Researcher: The target is a fungal guanylate kinase, with this sequence: MSRPIVISGPSGTGKSTLLKKLFAEFPDRFGFSVSNTTRQPRAGETDGVEYNFSTVDGFKQAIEEKKFIEWTQFSGNYYGTSFKAVDDVTKKGRTCILDIEMDGVKAVKASNLNARFLFLSPPSIEILRQRLEGRGTETQDSIEKRISAAKAEMDFAKTGAHDRIIVNDDLDKAYVEFKDFILAEN

The starting design is a 66-residue minibinder: MTLDEKKAGLEALKGDADAQQELFERFLRENRGASAETFEIALGRLNSYLPDFPESEALKRFFRYQ

Predicted complex (target, then binder):
């Protein structure tokens, strides 16, 4: 079974674009895990499809039993990635893709998941800032928060925590490098 | 929307967890089947309203509908 792939990198570096090209080229080879949440199901949602729905107490018990690779809170609800959900993707014959932030990367490396780690980098902090400012859709406070997070993530990547760093400057070139890494058997 | 109106909306949103959750869910619904370019632009705009939203969950939901 192929090893899960952790993809990290600052928001705004084109991660979804590269993944969409990958899934379009290989429509049955990759997948994301189904997250656990304590949010109530909404109309049209089915347990096990959009999320694995649970109670807060059930989620907290799963935390205590160390069933999550990572988890977070947003607006009073928990969201988590379980080892079981990753295994379920792998058992279906797909390579599991994980989108995990810097702190989660440290945790996954300490686990038995045996993942491969890719960092997707902007060409520079200055270029990232220019792109965010040039769009005119974000507040200055939001931009500065994203830049600060990006600096920390790029500094962490310099420590050699990832198996590969890809700079997304030219999309076509970045996709070739991205695909070469993801399709490699190691 | 003026800058002042956007700032006032952002301040009201910070104090309302239910509104934050609803905005996040509306974003997911409205970007179902969107191009990656459209999704990334919308994601950046959402970040101004909900800077702590779970971006990885948005990505997972986007790819479930492709």
């Amino acid at each position: 079974m192929s090893r899960p792939i952790v993809i990290s990198g600052p928001s705004g570096t084109g991660k979804s674009t590269l993944l969409k090209k990958l899934f379009a080229e290989f429509p049955d080879r990759f997948g994301f895990s189904v997250s656990n949440t304590t949010r109530q199901p909404r109309a049209g949602e089915t347990d096990g499809v959009e999320y694995n729905f649970s109670t807060v107490d059930g989620f907290k018990q799963a935390i205590e039993e160390k069933k999550f690779i990572e988890w977070t809170q947003f607006s009073g609800n928990y969201y988590g990635t379980s080892f079981k959900a990753v295994d379920d993707v792998t058992k279906k014959g797909r390579t599991c893709i994980l989108d995990i932030e810097m702190d989660g990367v440290k945790a996954v490396k300490a686990s038995n998941l045996n993942a491969r780690f890719l960092f997707l980098s902007p060409p520079s902090i200055e270029i990232l800032r220019q792109r965010l400012e040039g769009r005119g859709t974000e507040t200055q406070d939001s931009i500065e928060k994203r830049i600060s997070a990006a600096k920390a993530e790029m500094d962490f990547a310099k420590t050699g925590a990832h198996d590969r760093i890809i700079v997304n400057d030219d999309l076509d070139k970045a996709y070739v490098e991205f695909k070469d890494f993801i399709l490699a058997e190691n | 929307m003026t800058l002042d109106e956007k700032k006032a909306g952002l301040e009201a949103l910070k104090g309302d967890a239910d509104a934050q959750q609803e905005l996040f869910e509306r974003f997911l619904r409205e970007n179902r089947g969107a191009s990656a370019e459209t999704f990334e632009i919308a994601l950046g705009r959402l970040n101004s309203y909900l800077p702590d939203f779970p971006e990885s969950e948005a990505l997972k939901r986007f790819f479930r509908y492709q």

Where does it sit?

Modeller: Binder helix 4 lies against target S11, S16, F32, S33, S35 and D99, and the loop before it covers target F74. Helix 3 reaches target S16 and R146, while helix 2 faces target R39, R42 and S75. These structures and all the outcomes are a model's predictions, plausible but untested by experiment.

Researcher: What does L28->F do?

Modeller: Binder L28, in helix 2, has no stable contact with the target. Computed binding goes down sharply. Phenylalanine finds no partner either, and binder Q21 comes away from target F74. The ring may disturb the binder's own packing, but the contacts do not explain so large a drop.

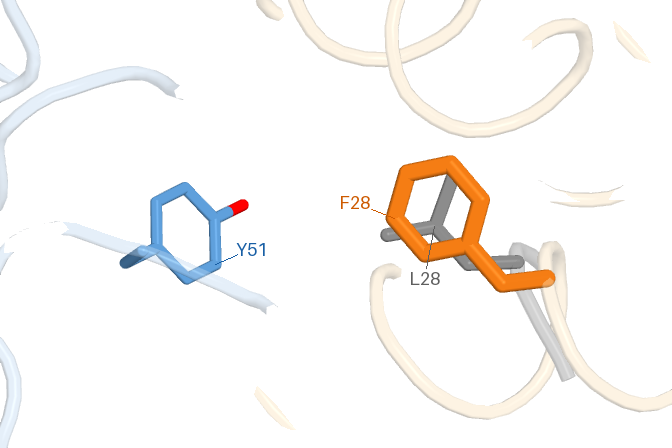
L28->F near target Y51, with the old side chain in gray, the new one in orange and target residues in blue. Here and below, any dashes link polar atoms that lie close in one sampled model; the text goes by what most predictions agree on, which may be fewer bonds.

Researcher: And A17->Y, in the same helix?

Modeller: Binder A17 rests against target S75. Predicted affinity is about the same, so the starting sequence remains the working design. Tyrosine reaches target G76 as well as S75, while contacts elsewhere come and go. Extra bulk here seems tolerated without being useful.

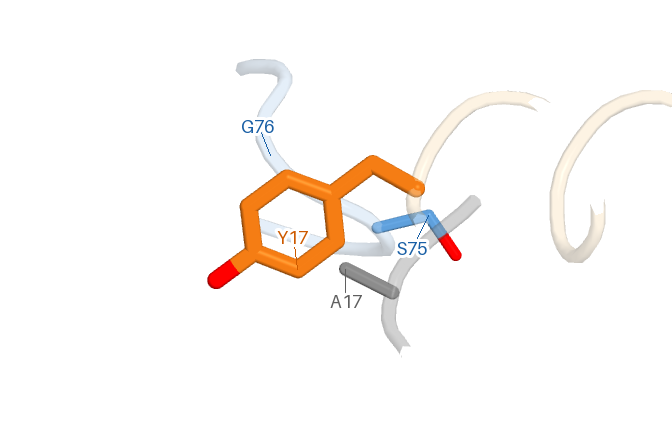
A17->Y beside target S75 and G76.

Researcher: What about L59->P?

Modeller: Binder L59, in helix 4, nestles against target S16, F32 and D99. Predicted affinity falls steeply, and the binder can no longer be placed reliably. Proline lacks the backbone NH that a helix needs for hydrogen bonding, so it probably distorts this central helix besides removing the leucine's packing.

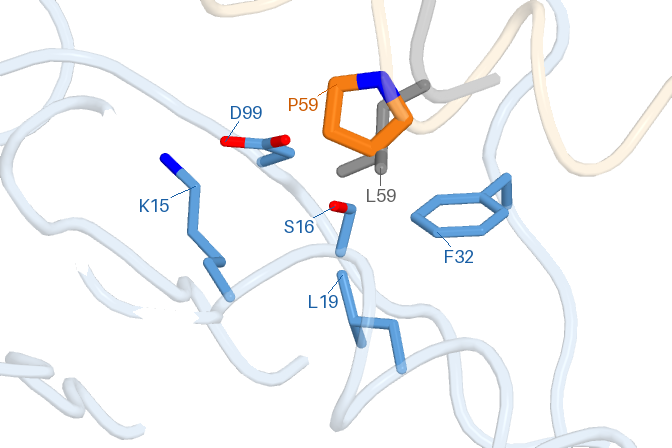
L59->P with target K15, S16, L19, F32 and D99.

Researcher: How does E40->H fare?

Modeller: From helix 3, binder E40 lies against target S16 and hydrogen-bonds to its side chain and backbone. This design shows a large fall in predicted affinity. Histidine keeps a hydrogen bond to S16 but loses the backbone bond and the packing. A carboxylate is well suited to accepting bonds from backbone NH groups, and the ring probably cannot reproduce that geometry.

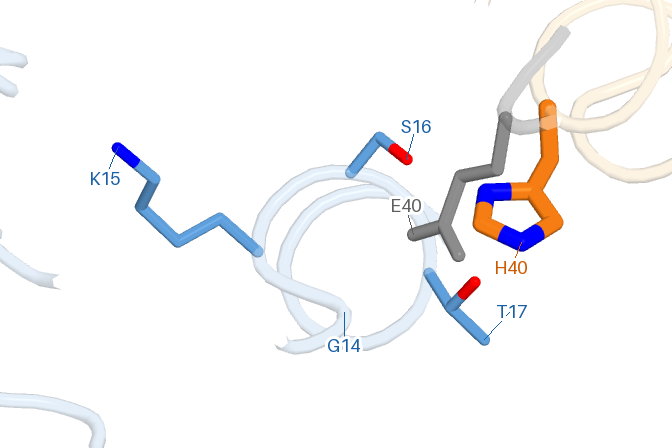
E40->H next to target G14, K15, S16 and T17.

Researcher: What happens with R61->V?

Modeller: Binder R61, in helix 4, touches target E50 and Y51, with its positive charge near target R39. Computed binding goes up, and this becomes the working design. Valine only grazes target Y51, and binder P54 gains contact with target Y79. Since valine itself touches so little, the likely benefit is relief from repulsion between the arginines.

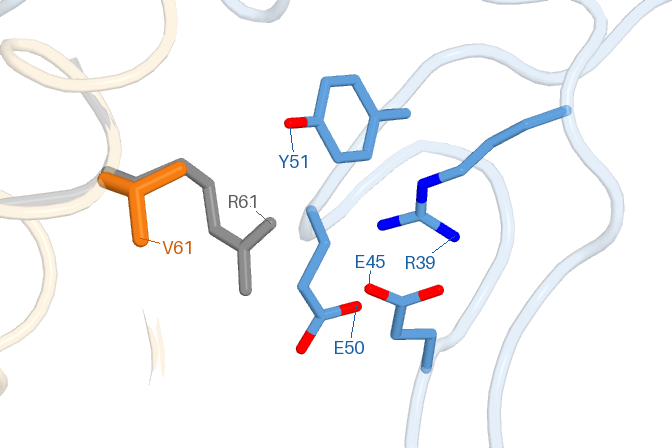
R61->V among target R39, E45, E50 and Y51.

Researcher: And N47->Y on top of that?

Modeller: Binder N47, in helix 3, hydrogen-bonds to target S142 and leans on target R146. Predicted affinity rises, so the working design now carries N47->Y/R61->V. Tyrosine gives up the S142 bond and stays against R146, where an aromatic face may suit the arginine's flat, charged group. Binder E25 also gains a salt bridge to target R42, while helix 2 loses contacts with target S75 and N77, so the cause may not be purely local.

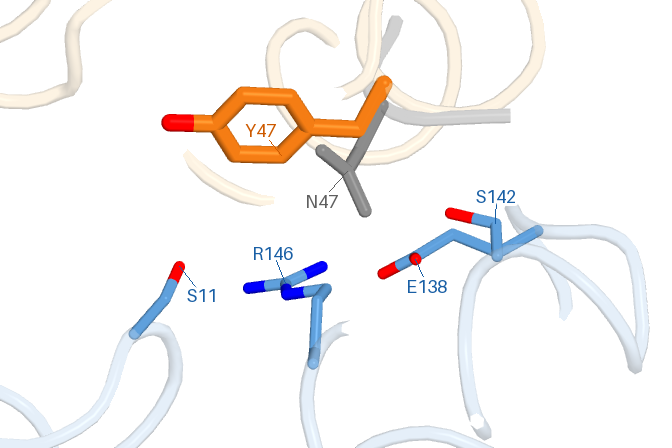
N47->Y with target S11, E138, S142 and R146.

Researcher: What does K60->L do?

Modeller: In helix 4, binder K60 lies along target F32 and hydrogen-bonds to target S33, including its backbone, and to S35. Computed binding goes down a long way. Leucine preserves the F32 contact but cannot make those bonds, which suggests that lysine's amino group matters and hydrophobic contact alone is insufficient.

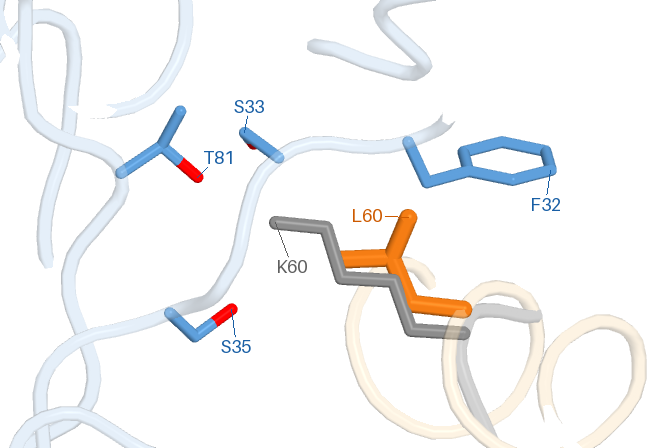
K60->L facing target F32, S33, S35 and T81.

Researcher: How about F53->N?

Modeller: Binder F53 sits in the loop before helix 4, against target F74. Predicted affinity falls heavily. Asparagine makes no lasting contact, and the binder adopts a different pose. The pairing of aromatic rings probably helps hold it in place, a job for which a small polar group is poorly equipped.

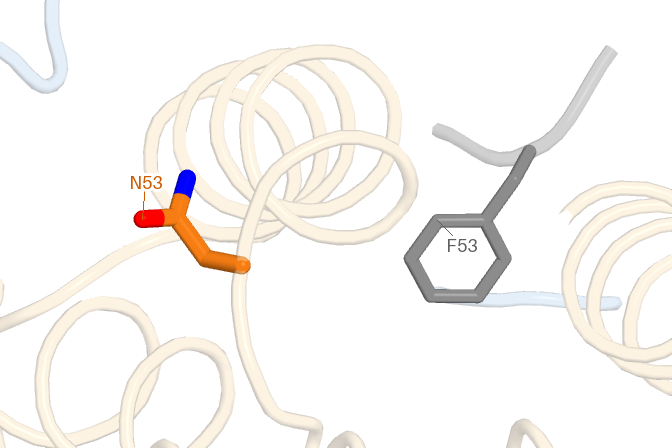
F53->N, with the earlier binder overlaid on the variant's pose.

Researcher: And P51->I, in that same loop?

Modeller: Binder P51 touches target K145. Computed binding goes down greatly, and no dependable pose emerges. Isoleucine offers nonpolar surface too, so what is missing may be proline's restraint on the backbone between helices 3 and 4.

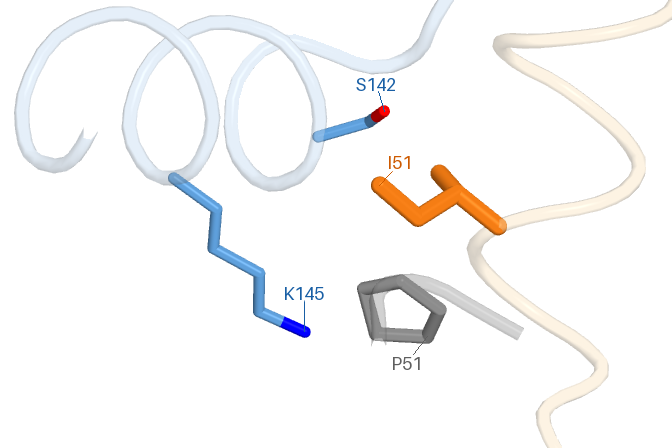
P51->I near target S142 and K145.

Researcher: What comes of E55->G?

Modeller: Binder E55, early in helix 4, touches and hydrogen-bonds to target S11 and forms a salt bridge with target K15, though it is close to the like-charged target D99. The fall in predicted affinity is large. Glycine merely brushes D99, and the salt bridge from binder D52 to target K145 also disappears. Losing these polar links probably outweighs any relief from repulsion, and glycine may loosen the helix.

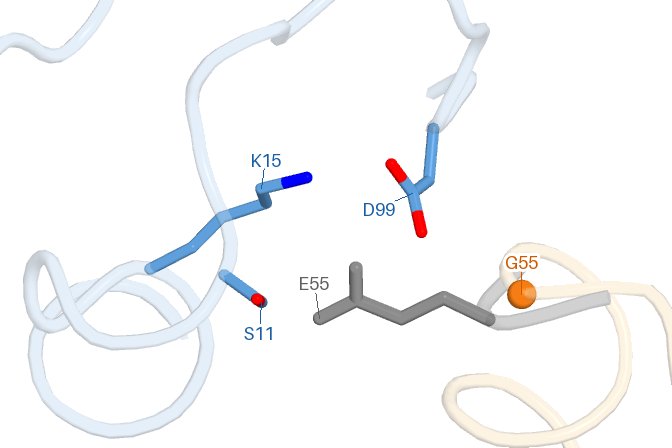
E55->G with target S11, K15 and D99.

Researcher: Back at position 53, what about F53->A?

Modeller: The working design still has F53 against target F74. With alanine, computed binding goes down, though less than with asparagine. The methyl group scarcely reaches F74, while binder F24 picks up contact with it, perhaps compensating in part. Both replacements point to a need for a large nonpolar side chain.

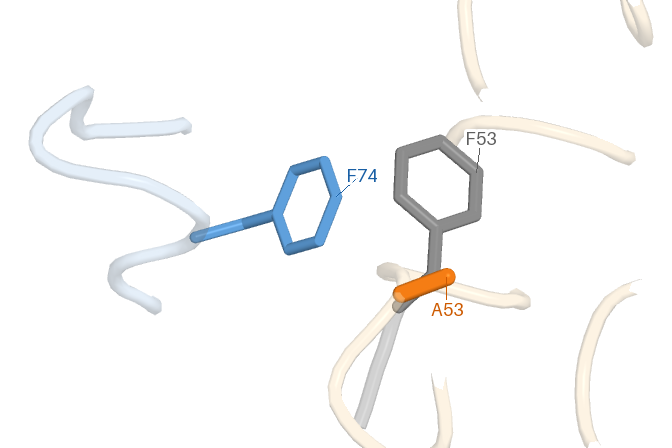
F53->A opposite target F74.

Researcher: What does Y65->R do?

Modeller: Binder Y65, at the end of helix 4, has no persistent target partner. Predicted affinity falls. Arginine has none either; elsewhere, helix 2 regains contacts with target S75 and N77, while binder E22 and E40 lose packing against target R42 and R135, respectively. These mixed shifts offer no clear explanation.

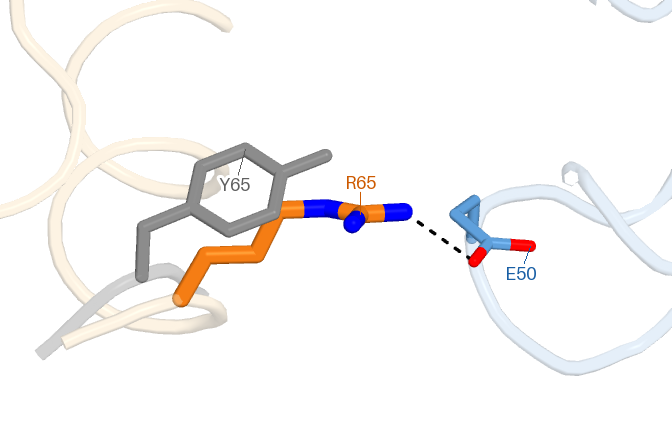
Y65->R near target E50.

Researcher: And G44->F?

Modeller: Binder G44, in helix 3, only skims target T137, E138 and R146. Computed binding holds roughly level, and the change is not kept. Phenylalanine fits against target S11, G12, L132, R135 and E138, so there appears to be room. Covering such a polar surface with a nonpolar ring may cost as much as the packing gains.

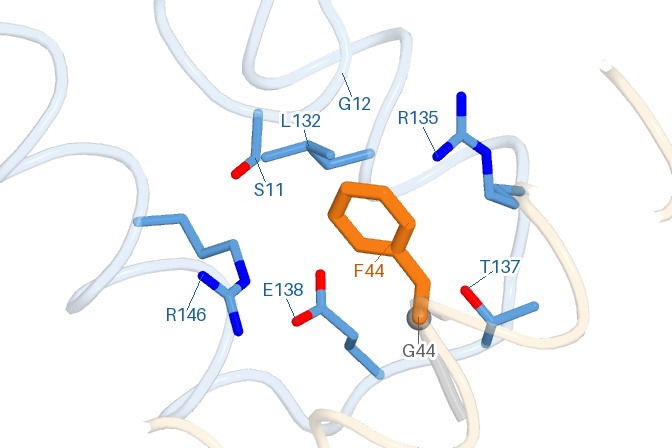
G44->F among target S11, G12, L132, R135, T137, E138 and R146.

Researcher: How does I41->K turn out?

Modeller: Binder I41, also in helix 3, rests on target R135 and T137. Predicted affinity hardly moves, so the working design keeps isoleucine. Lysine stays against T137 and adds a backbone hydrogen bond to it, but loses R135. Binder D18 also gains a salt bridge to target R42. The gains and losses apparently balance.

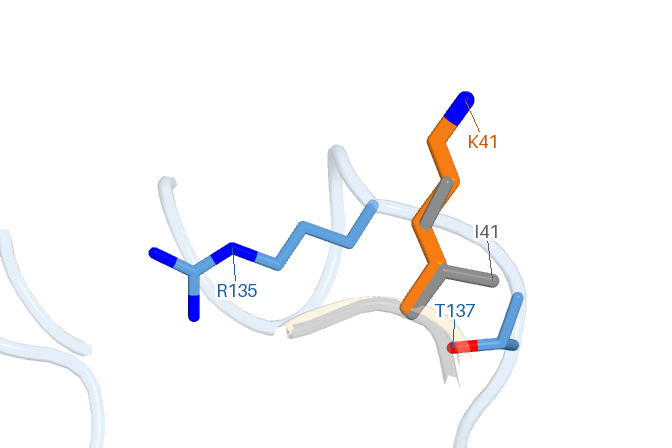
I41->K beside target R135 and T137.

Researcher: What about E57->P?

Modeller: Binder E57, in helix 4, hydrogen-bonds to target S35 and lies against target Y79. Computed binding goes down drastically, leaving the binder's placement uncertain. Proline removes the hydrogen-bonding side chain and may also strain the helix; this design cannot separate those effects.

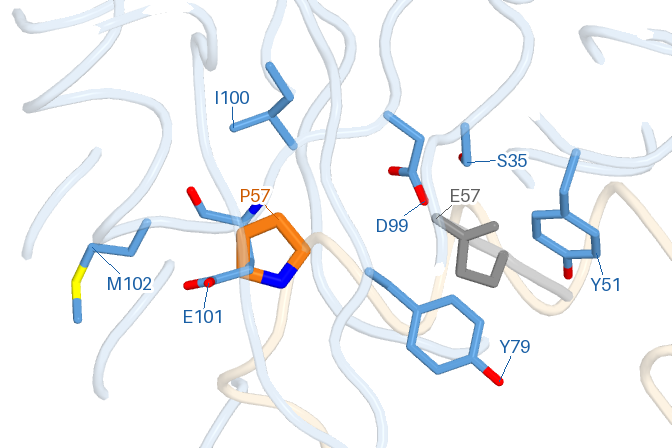
E57->P overlaid on the working design's pose, with target residues including S35, Y51, Y79 and D99.

Researcher: What happens with K60->E?

Modeller: Binder K60 is the lysine that lies on target F32 and bonds to target S33 and S35. Predicted affinity falls sharply. Glutamate holds no stable contact, and the binder sits differently. As with leucine, the likely problem is the missing hydrogen-bond donor, here compounded by a reversed charge.

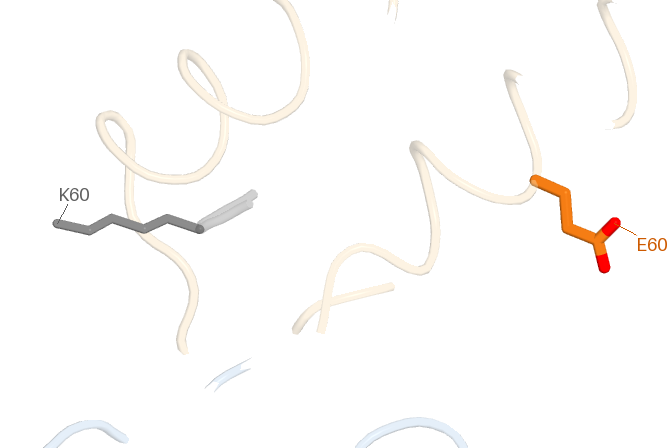
K60->E, with the earlier binder superimposed on the variant's pose.

Researcher: And E55->S?

Modeller: Binder E55 links to target S11 and K15, close to target D99. Computed binding goes down, although less severely than with glycine. Serine makes only glancing contact with D99, and binder D52 again loses its salt bridge to target K145. Serine may keep the backbone better ordered than glycine does, but it seems too short to replace glutamate and lacks its charge.

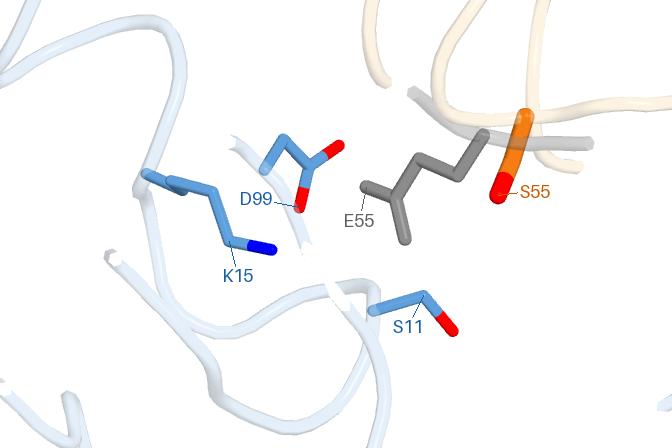
E55->S alongside target S11, K15 and D99.

Researcher: What does P51->Q do?

Modeller: Binder P51 is the loop residue against target K145. Predicted affinity falls a long way, with no trustworthy pose from which to read contacts. Polar glutamine and nonpolar isoleucine fare alike, supporting the idea that proline's contribution is to shape the loop.

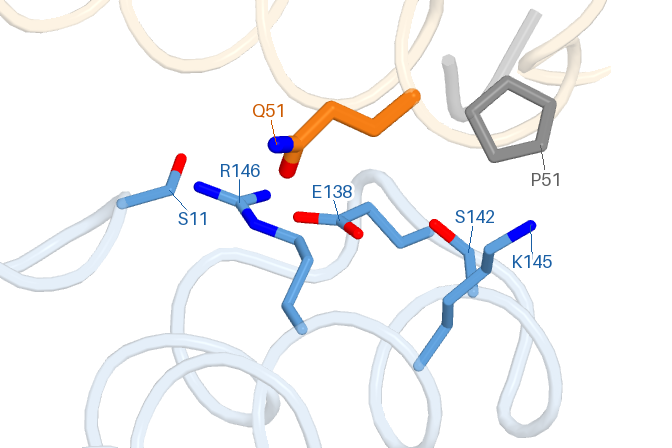
P51->Q overlaid on the working design's pose, with target S11, E138, S142, K145 and R146.

Researcher: Which design is best overall?

Modeller: The one carrying N47->Y/R61->V. Its predicted affinity is far above that of the start, and its interface is modelled with confidence. Its sequence is: MTLDEKKAGLEALKGDADAQQELFERFLRENRGASAETFEIALGRLYSYLPDFPESEALKVFFRYQ

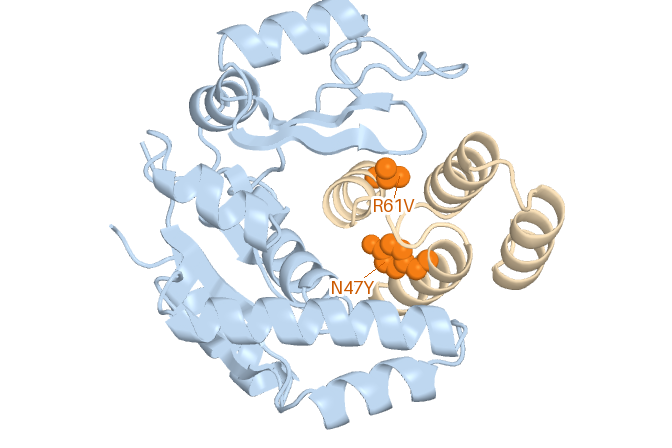
The whole final complex, with the target in pale blue, the binder in pale orange and the changed side chains, Y47 and V61, as orange spheres.

Researcher: So what does this target want from a binder?

Modeller: The predictions favor an intact helix 4 with well-placed polar groups: glutamate at 55 for target S11 and K15, and lysine at 60 for target S33 and S35. They also favor keeping binder E57 and L59, although these are compared only with proline. Binder F63 covers target L19, F23 and F32, but no change tests it.

In the preceding loop, they favor proline at 51 and a large hydrophobic side chain, here phenylalanine, at 53 against target F74. In helix 3, they favor glutamate at 40 for target S16 and tyrosine at 47 against target R146. At 61, near target R39, small neutral valine is preferred to arginine.

They argue against proline within helix 4, shortening the side chain at 55 and removing the lysine at 60. Binder L28 and Y65 are also worth keeping despite having no stable target contact. Conversely, new contacts at binder positions 17, 41 and 44 leave computed binding about where it is, so touching more of the target is not enough by itself.